User: How does this 88-residue minibinder sit on its target, a STAS domain-containing protein from Vibrionaceae?

Target: MSVNLTAGSEQHYHLSGRLDRDTVPAFWRQRHQWIPTDNALTLDLSALSRVDSAGMAMLLHLDRTLRHQGQQVRYQGMPEQLKLLLTLSNLDTFFDDAEHQQGV

Starting design: MEELKKMQIKAVEKVEPNVKKLEATVTDEPNYYVVEVKITFKDGSTKTYLIGYTKDENGEPLYVSVVVAESYEEAVKDLKRFYKEFFQ

In silico complex, binder last:
């Protein structure tokens, strides 16, 4: 396992390591163990060493999962690889506003 | 398919400077689209992006299952795997 989510300061979480087709399936399968429960949180992506299309897809599904649960999430430290993938996929504004208060 | 080509050309223009020419080709398959964008840079070098979209029930691109890959076969393999992993 070379991807991990760790708690930092209050409501601040770091995603680190490789987020790619080799790591995503197992990591996503175990998501009930690592997804934060904070009502509002920041997800720092600056420690990701590699992101591919599988990684982007997982982050999109994570965003939707948090939003469905009524949580507000903000992203920072987005790697250039991820910015590239989002722009190529016409999703470059998807993470700009992670506030979705309309959960019900 | 002209809308998807235009969208993808614009997306590539955002990420690649010094472009001389962009050429886009869309392959329309039963369950996915693959857009190939070939770039010719001003210095004469070239690059190719392969961007895959799964289709929704109406045949429209489904943005949450987008892949960027190095070959057509890899794009299709990833599209099929991601659908199973994330939409089941």

Expert: The binder's first helix lies against target Leu84, Thr87 and Leu88. Its fourth strand makes a backbone hydrogen bond to target Ser53, and its second helix brings phenylalanines to target Trp28, Ala54, Met58 and His61. All structures and outcomes here are computed, and none has been confirmed by experiment.

User: What does Tyr49Trp + Val66Trp do to the binder?

Expert: It is expected to reduce affinity greatly. Binder Tyr49 originally rests on target Leu88, and binder Val66 on target Met56 and Ser89. The mutant cannot be placed reliably, so crowding by the two large rings is only a plausible explanation.

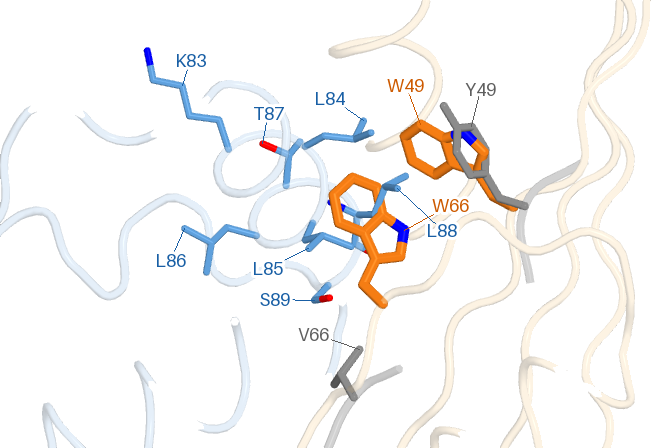
Tyr49Trp + Val66Trp overlaid on the earlier pose, with old side chains gray, new ones orange and target residues, including Leu88 and Ser89, blue. Only one of the repeated predictions is pictured each time, with dashes for its possible hydrogen bonds; some don't hold up in repeat predictions, and the text doesn't count them.

User: And Tyr49Trp alone?

Expert: This mutant is predicted to bind more weakly than the start. Its placement is also uncertain, but tryptophan may fit poorly where tyrosine meets target Leu88. The loss is smaller than for the pair, suggesting that Val66Trp adds harm of its own.

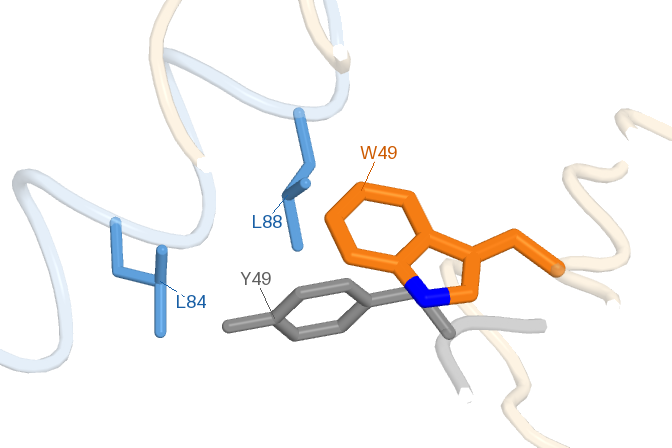
Tyr49Trp beside target Leu84 and Leu88.

User: What about Tyr53Arg?

Expert: The modelled interface improves, and this becomes the working design. On the binder's third strand, tyrosine only grazes target Leu88, Ser89 and Asn90. Arginine hydrogen-bonds to the Ser89 backbone and to Asn90, probably because its long, flexible side chain brings donors within reach of their oxygens.

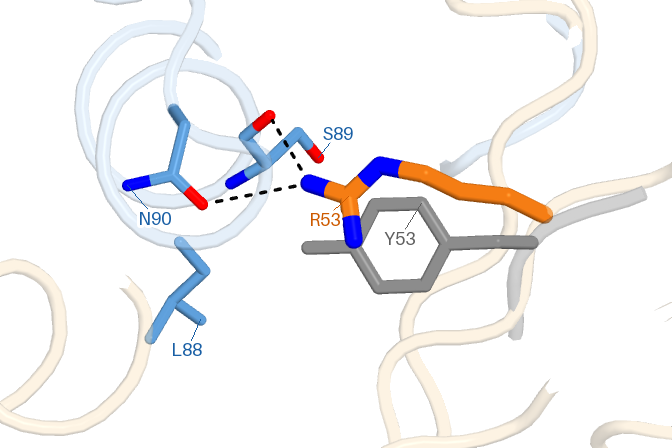
Tyr53Arg with target Leu88, Ser89 and Asn90.

User: How does Val15Ile + Phe86Lys compare with that?

Expert: It is inferior by the score. In the first helix, binder residue 15 keeps target Leu84 but trades Thr87 for Lys83. Binder Phe86 covers target Val24, Trp28, Ala57 and Met58, whereas lysine finds no lasting partner. The binder also moves, losing contacts from its Gln8, Phe82 and Phe87. A charge likely suits that hydrophobic patch poorly, though either substitution could contribute.

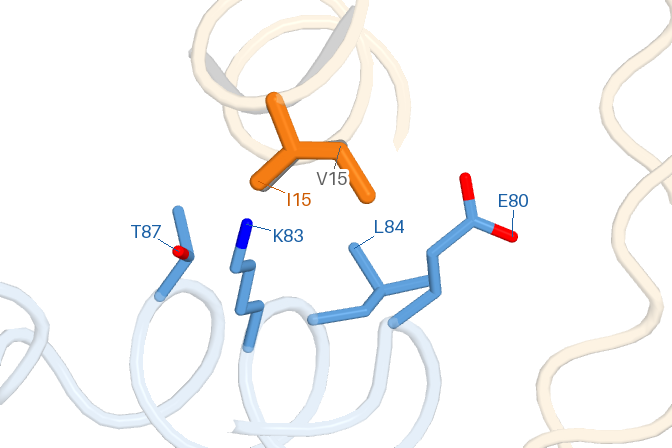
Val15Ile near target Lys83, Leu84 and Thr87, with the old binder overlaid on the new pose.

User: What happens with Val64Leu + Val67Thr?

Expert: The pair is expected to enhance affinity, and both join Arg53 in the working design. In a binder loop, Val64 touches target Leu60 and His61. Leucine keeps these, reaches target Arg64 and Phe94, and gains a backbone hydrogen bond to His61. Binder residue 67 only brushes target Ser53 either way. Leucine's extra reach may explain the gain, but its effect is not isolated.

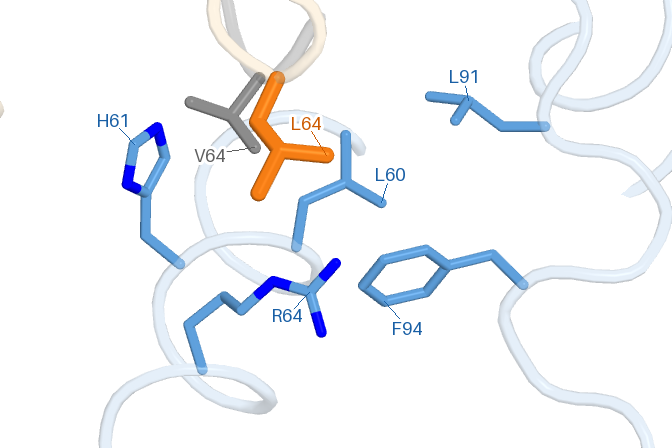
Val64Leu among target Leu60, His61, Arg64 and Phe94.

User: And Leu64Gln + Glu85Tyr?

Expert: Together they are predicted to be harmful. Binder Gln64 holds target Leu60 and His61 but loses Arg64 and Phe94, perhaps because an amide suits this largely nonpolar surface less well. Binder residue 85, in the second helix, meets target Pro25 before and after. An added contact between binder Val66 and target Met56 does not compensate.

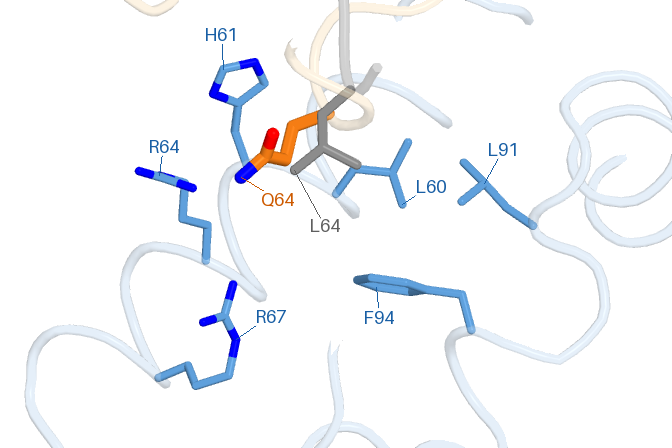
Leu64Gln with target Leu60, His61, Arg64 and Phe94.

User: How does Met7Gln + Phe82Gln fare?

Expert: It is predicted to be harmless but no better, so the working design stays. In the first helix, binder residue 7 loosens its contact with target Asn90, while binder residue 82 moves from target Ala54 to Ala57. An aromatic ring seems dispensable at 82.

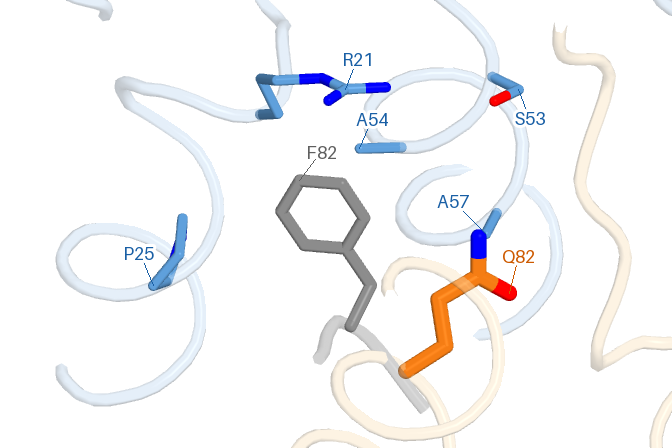
Phe82Gln near target Ala54 and Ala57.

User: What about Leu64Val + Val68Thr?

Expert: The modelled interface deteriorates. Binder Val68, on the fourth strand, hydrogen-bonds through its backbone to target Ser53 and nestles against target Leu85 and Leu88. The more polar threonine holds none of these. The binder settles differently, with its residue 64 displaced to target Met56 and Ser89 and its Gly59 and Pro61 meeting target Arg64. Two hydrophobic anchors are probably weakened at once.

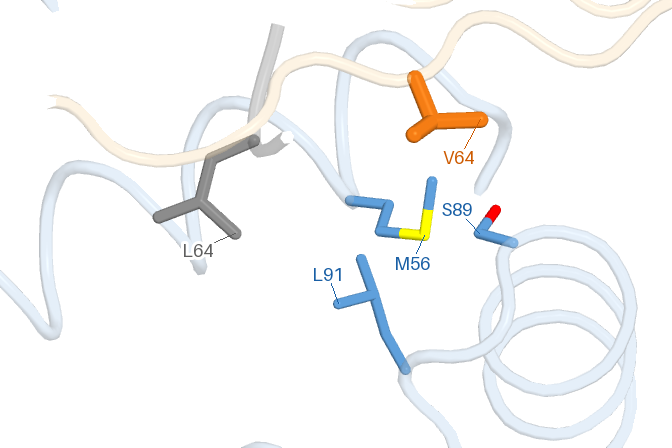
Leu64Val near target Met56, Ser89 and Leu91, with the old binder overlaid on the new pose.

User: And Gln8Phe + Leu64Val?

Expert: This mutant is predicted to bind more weakly. Binder Gln8, in the first helix, hydrogen-bonds to the backbone of target Leu88. Phenylalanine's side chain cannot, and leans on target Ser89 instead. The shorter binder Val64 only skims target Ala57 and Leu60. Both losses may matter, despite a new backbone hydrogen bond from binder Val66 to target Ser53.

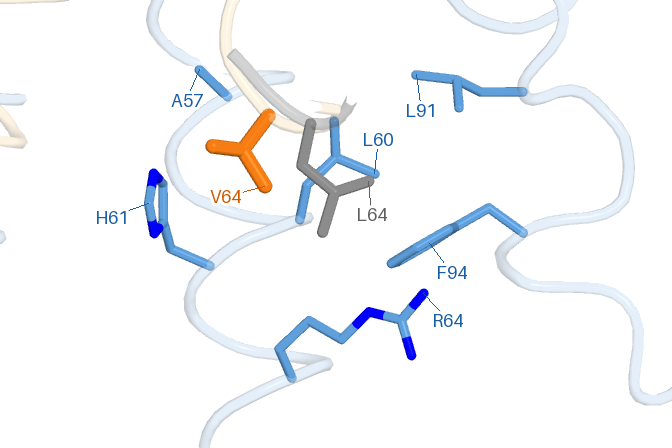
Leu64Val with target Ala57, Leu60, His61 and Phe94.

User: What does Arg53Thr + Phe82Tyr do?

Expert: It is expected to reduce affinity. Binder Thr53 loses arginine's hydrogen bond to the target Ser89 backbone, presumably being too short to reach. Binder Tyr82 retains target Ala54 and adds target Ser53, so the lost bond is the more visible cost, though the effects are not separated.

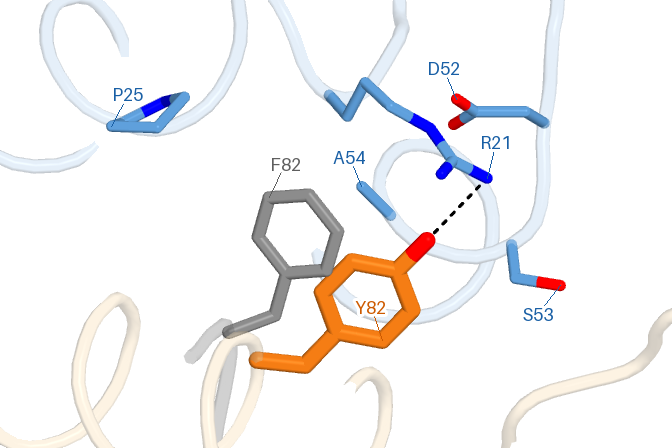
Phe82Tyr beside target Ser53 and Ala54.

User: How about Val68Phe + Glu85Lys?

Expert: By the score, it is inferior. Binder Phe68 still touches target Leu85 and Leu88 but loses the backbone hydrogen bond to target Ser53, possibly because its bulk displaces the strand. Binder Lys85 lets go of target Pro25. Binder Leu64 also loses its bond to target His61, and binder Phe86 its contact with target Met58.

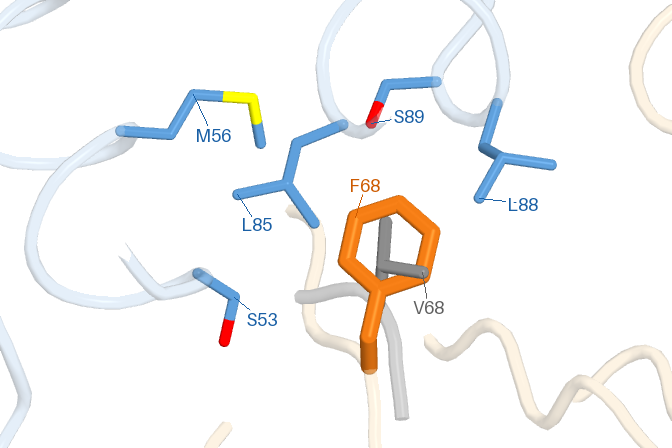
Val68Phe among target Ser53, Leu85 and Leu88.

User: And Phe82Glu?

Expert: Much weaker binding is predicted. Binder Phe82 lies against target Ala54, but the mutant has no dependable placement from which to read contacts. Since the similarly sized glutamine appears tolerated, the likely problem is burying a negative charge against a nonpolar surface.

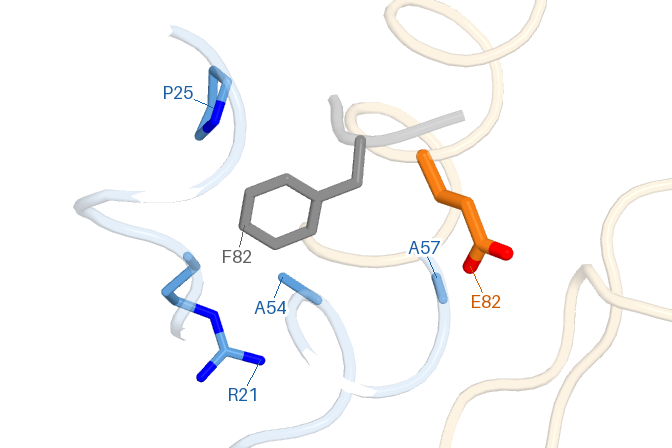
Phe82Glu overlaid on the earlier pose, near target Ala54 and Ala57.

User: What happens with Thr67Val + Phe82Leu?

Expert: This mutant is predicted to bind far more tightly and becomes the working design. The restored binder Val67 sits against target Ser53, which threonine hardly reaches. Binder Leu82 spans target Ala54 and Ala57, where phenylalanine meets only Ala54. Aliphatic side chains may fit these small residues more snugly, outweighing a lost hydrogen bond between binder Leu64 and target His61. Neither substitution can be credited alone.

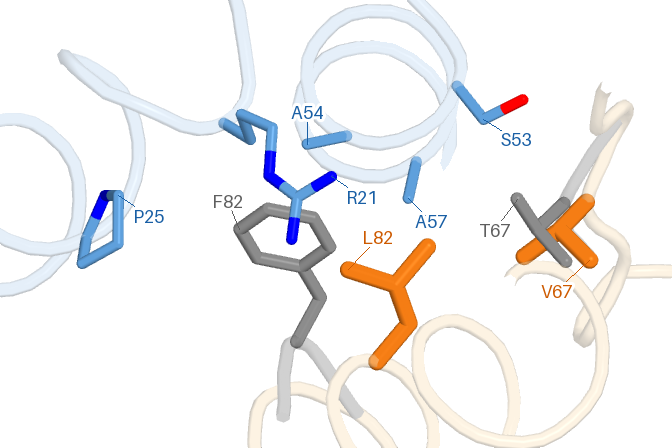
Thr67Val + Phe82Leu with target Ser53, Ala54 and Ala57.

User: How does Arg53Val + Asp78Glu compare?

Expert: The modelled interface deteriorates sharply. Binder Val53 cannot replace arginine's hydrogen bond to the target Ser89 backbone. In the second helix, binder Glu78 preserves aspartate's salt bridge with target Arg21, and binder Arg81 gains a bond to that residue's backbone. This points toward the loss of arginine, without clearing Asp78Glu.

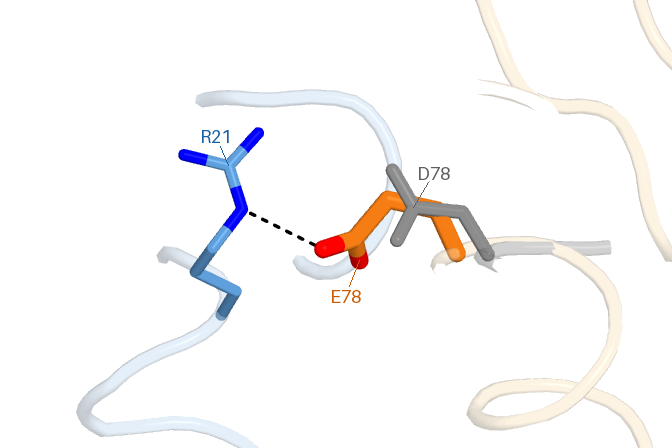
Asp78Glu beside target Arg21.

User: What about Leu64Phe?

Expert: It is predicted to be harmful. Binder Leu64 now touches target Leu60, Arg64, Leu91 and Phe94, and phenylalanine keeps all but Leu91. Shape seems to matter as well as hydrophobicity, with a flat ring fitting less well than a branched chain.

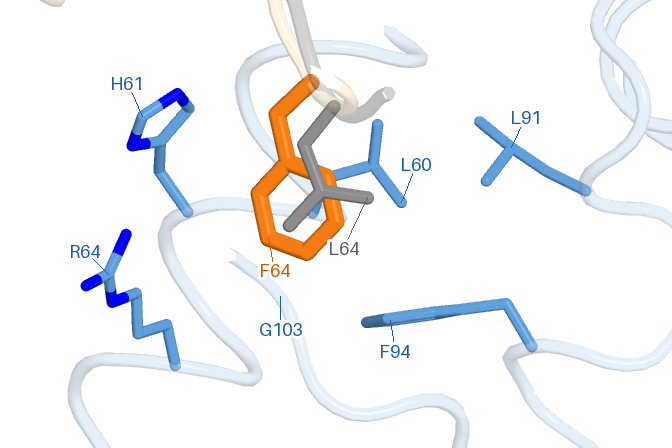
Leu64Phe among target Leu60, Arg64, Leu91 and Phe94.

User: And Met7Gln by itself?

Expert: Predicted affinity is essentially unchanged, and the substitution is not kept. Either side chain makes only glancing contact with target Asn90, which suggests a peripheral position.

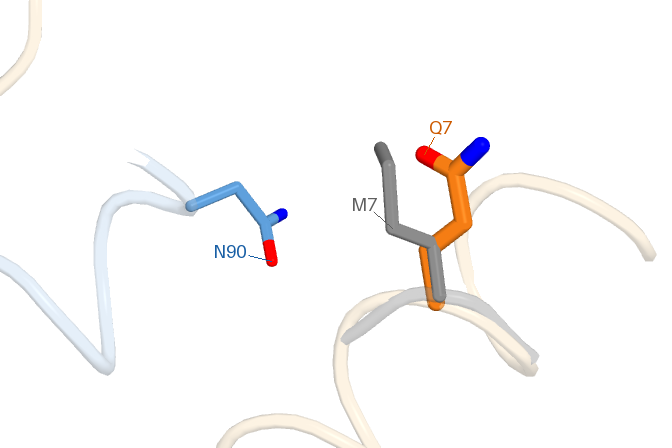
Met7Gln beside target Asn90.

User: What does Gln8Phe + Val66Leu do?

Expert: It is expected to reduce affinity severely. In the working design, binder Gln8 bonds to the target Leu88 backbone and binder Val66 rests on target Ser89. The mutant's position is too uncertain for contacts to explain the result, though a lost hydrogen bond and a crowded strand are both possible.

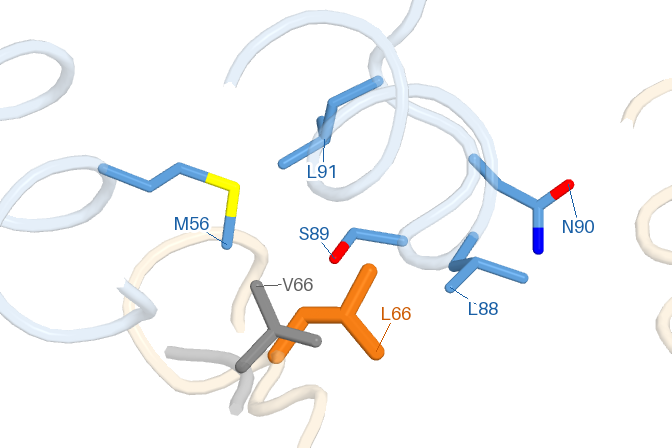
Val66Leu overlaid on the earlier pose, near target Met56, Leu88 and Ser89.

User: Which design ranks highest overall?

Expert: The one carrying Tyr53Arg + Val64Leu + Phe82Leu, with position 67 back at its starting valine. It is far superior to the start by the score, and its interface is predicted with confidence.

Final design: MEELKKMQIKAVEKVEPNVKKLEATVTDEPNYYVVEVKITFKDGSTKTYLIGRTKDENGEPLYLSVVVAESYEEAVKDLKRLYKEFFQ

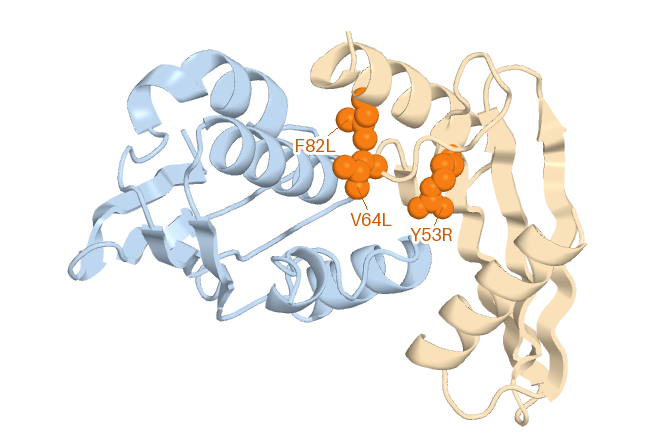
The whole final complex, with the target pale blue, the binder pale orange and side chains that differ from the start as orange spheres.

User: What does this target want from a binder?

Expert: The predictions favor closely fitted hydrophobic side chains. These are binder Leu64 against target Leu60, Leu91 and Phe94, binder Leu82 over target Ala54 and Ala57, and binder Phe86 on the patch around target Trp28. Valines suit binder positions 66 to 68, with Val68 bonding through its backbone to target Ser53, while binder Ala11, Val15 and Tyr49 gather around target Leu88.

They also favor long hydrogen-bond donors that reach the target backbone, namely binder Gln8 to target Leu88 and binder Arg53 to target Ser89. Salt bridges from binder Lys14 to target Asp92 and binder Asp78 to target Arg21 persist, though their worth is not isolated.

The clearest things to avoid, by the predictions, are a negative charge at binder position 82, tryptophan at 49 and phenylalanine at 64. Paired substitutions also argue, less directly, against extra bulk at 66 or 68, threonine at 68, shorter or polar residues at 64, short side chains at 53, phenylalanine at 8 and lysine at 86.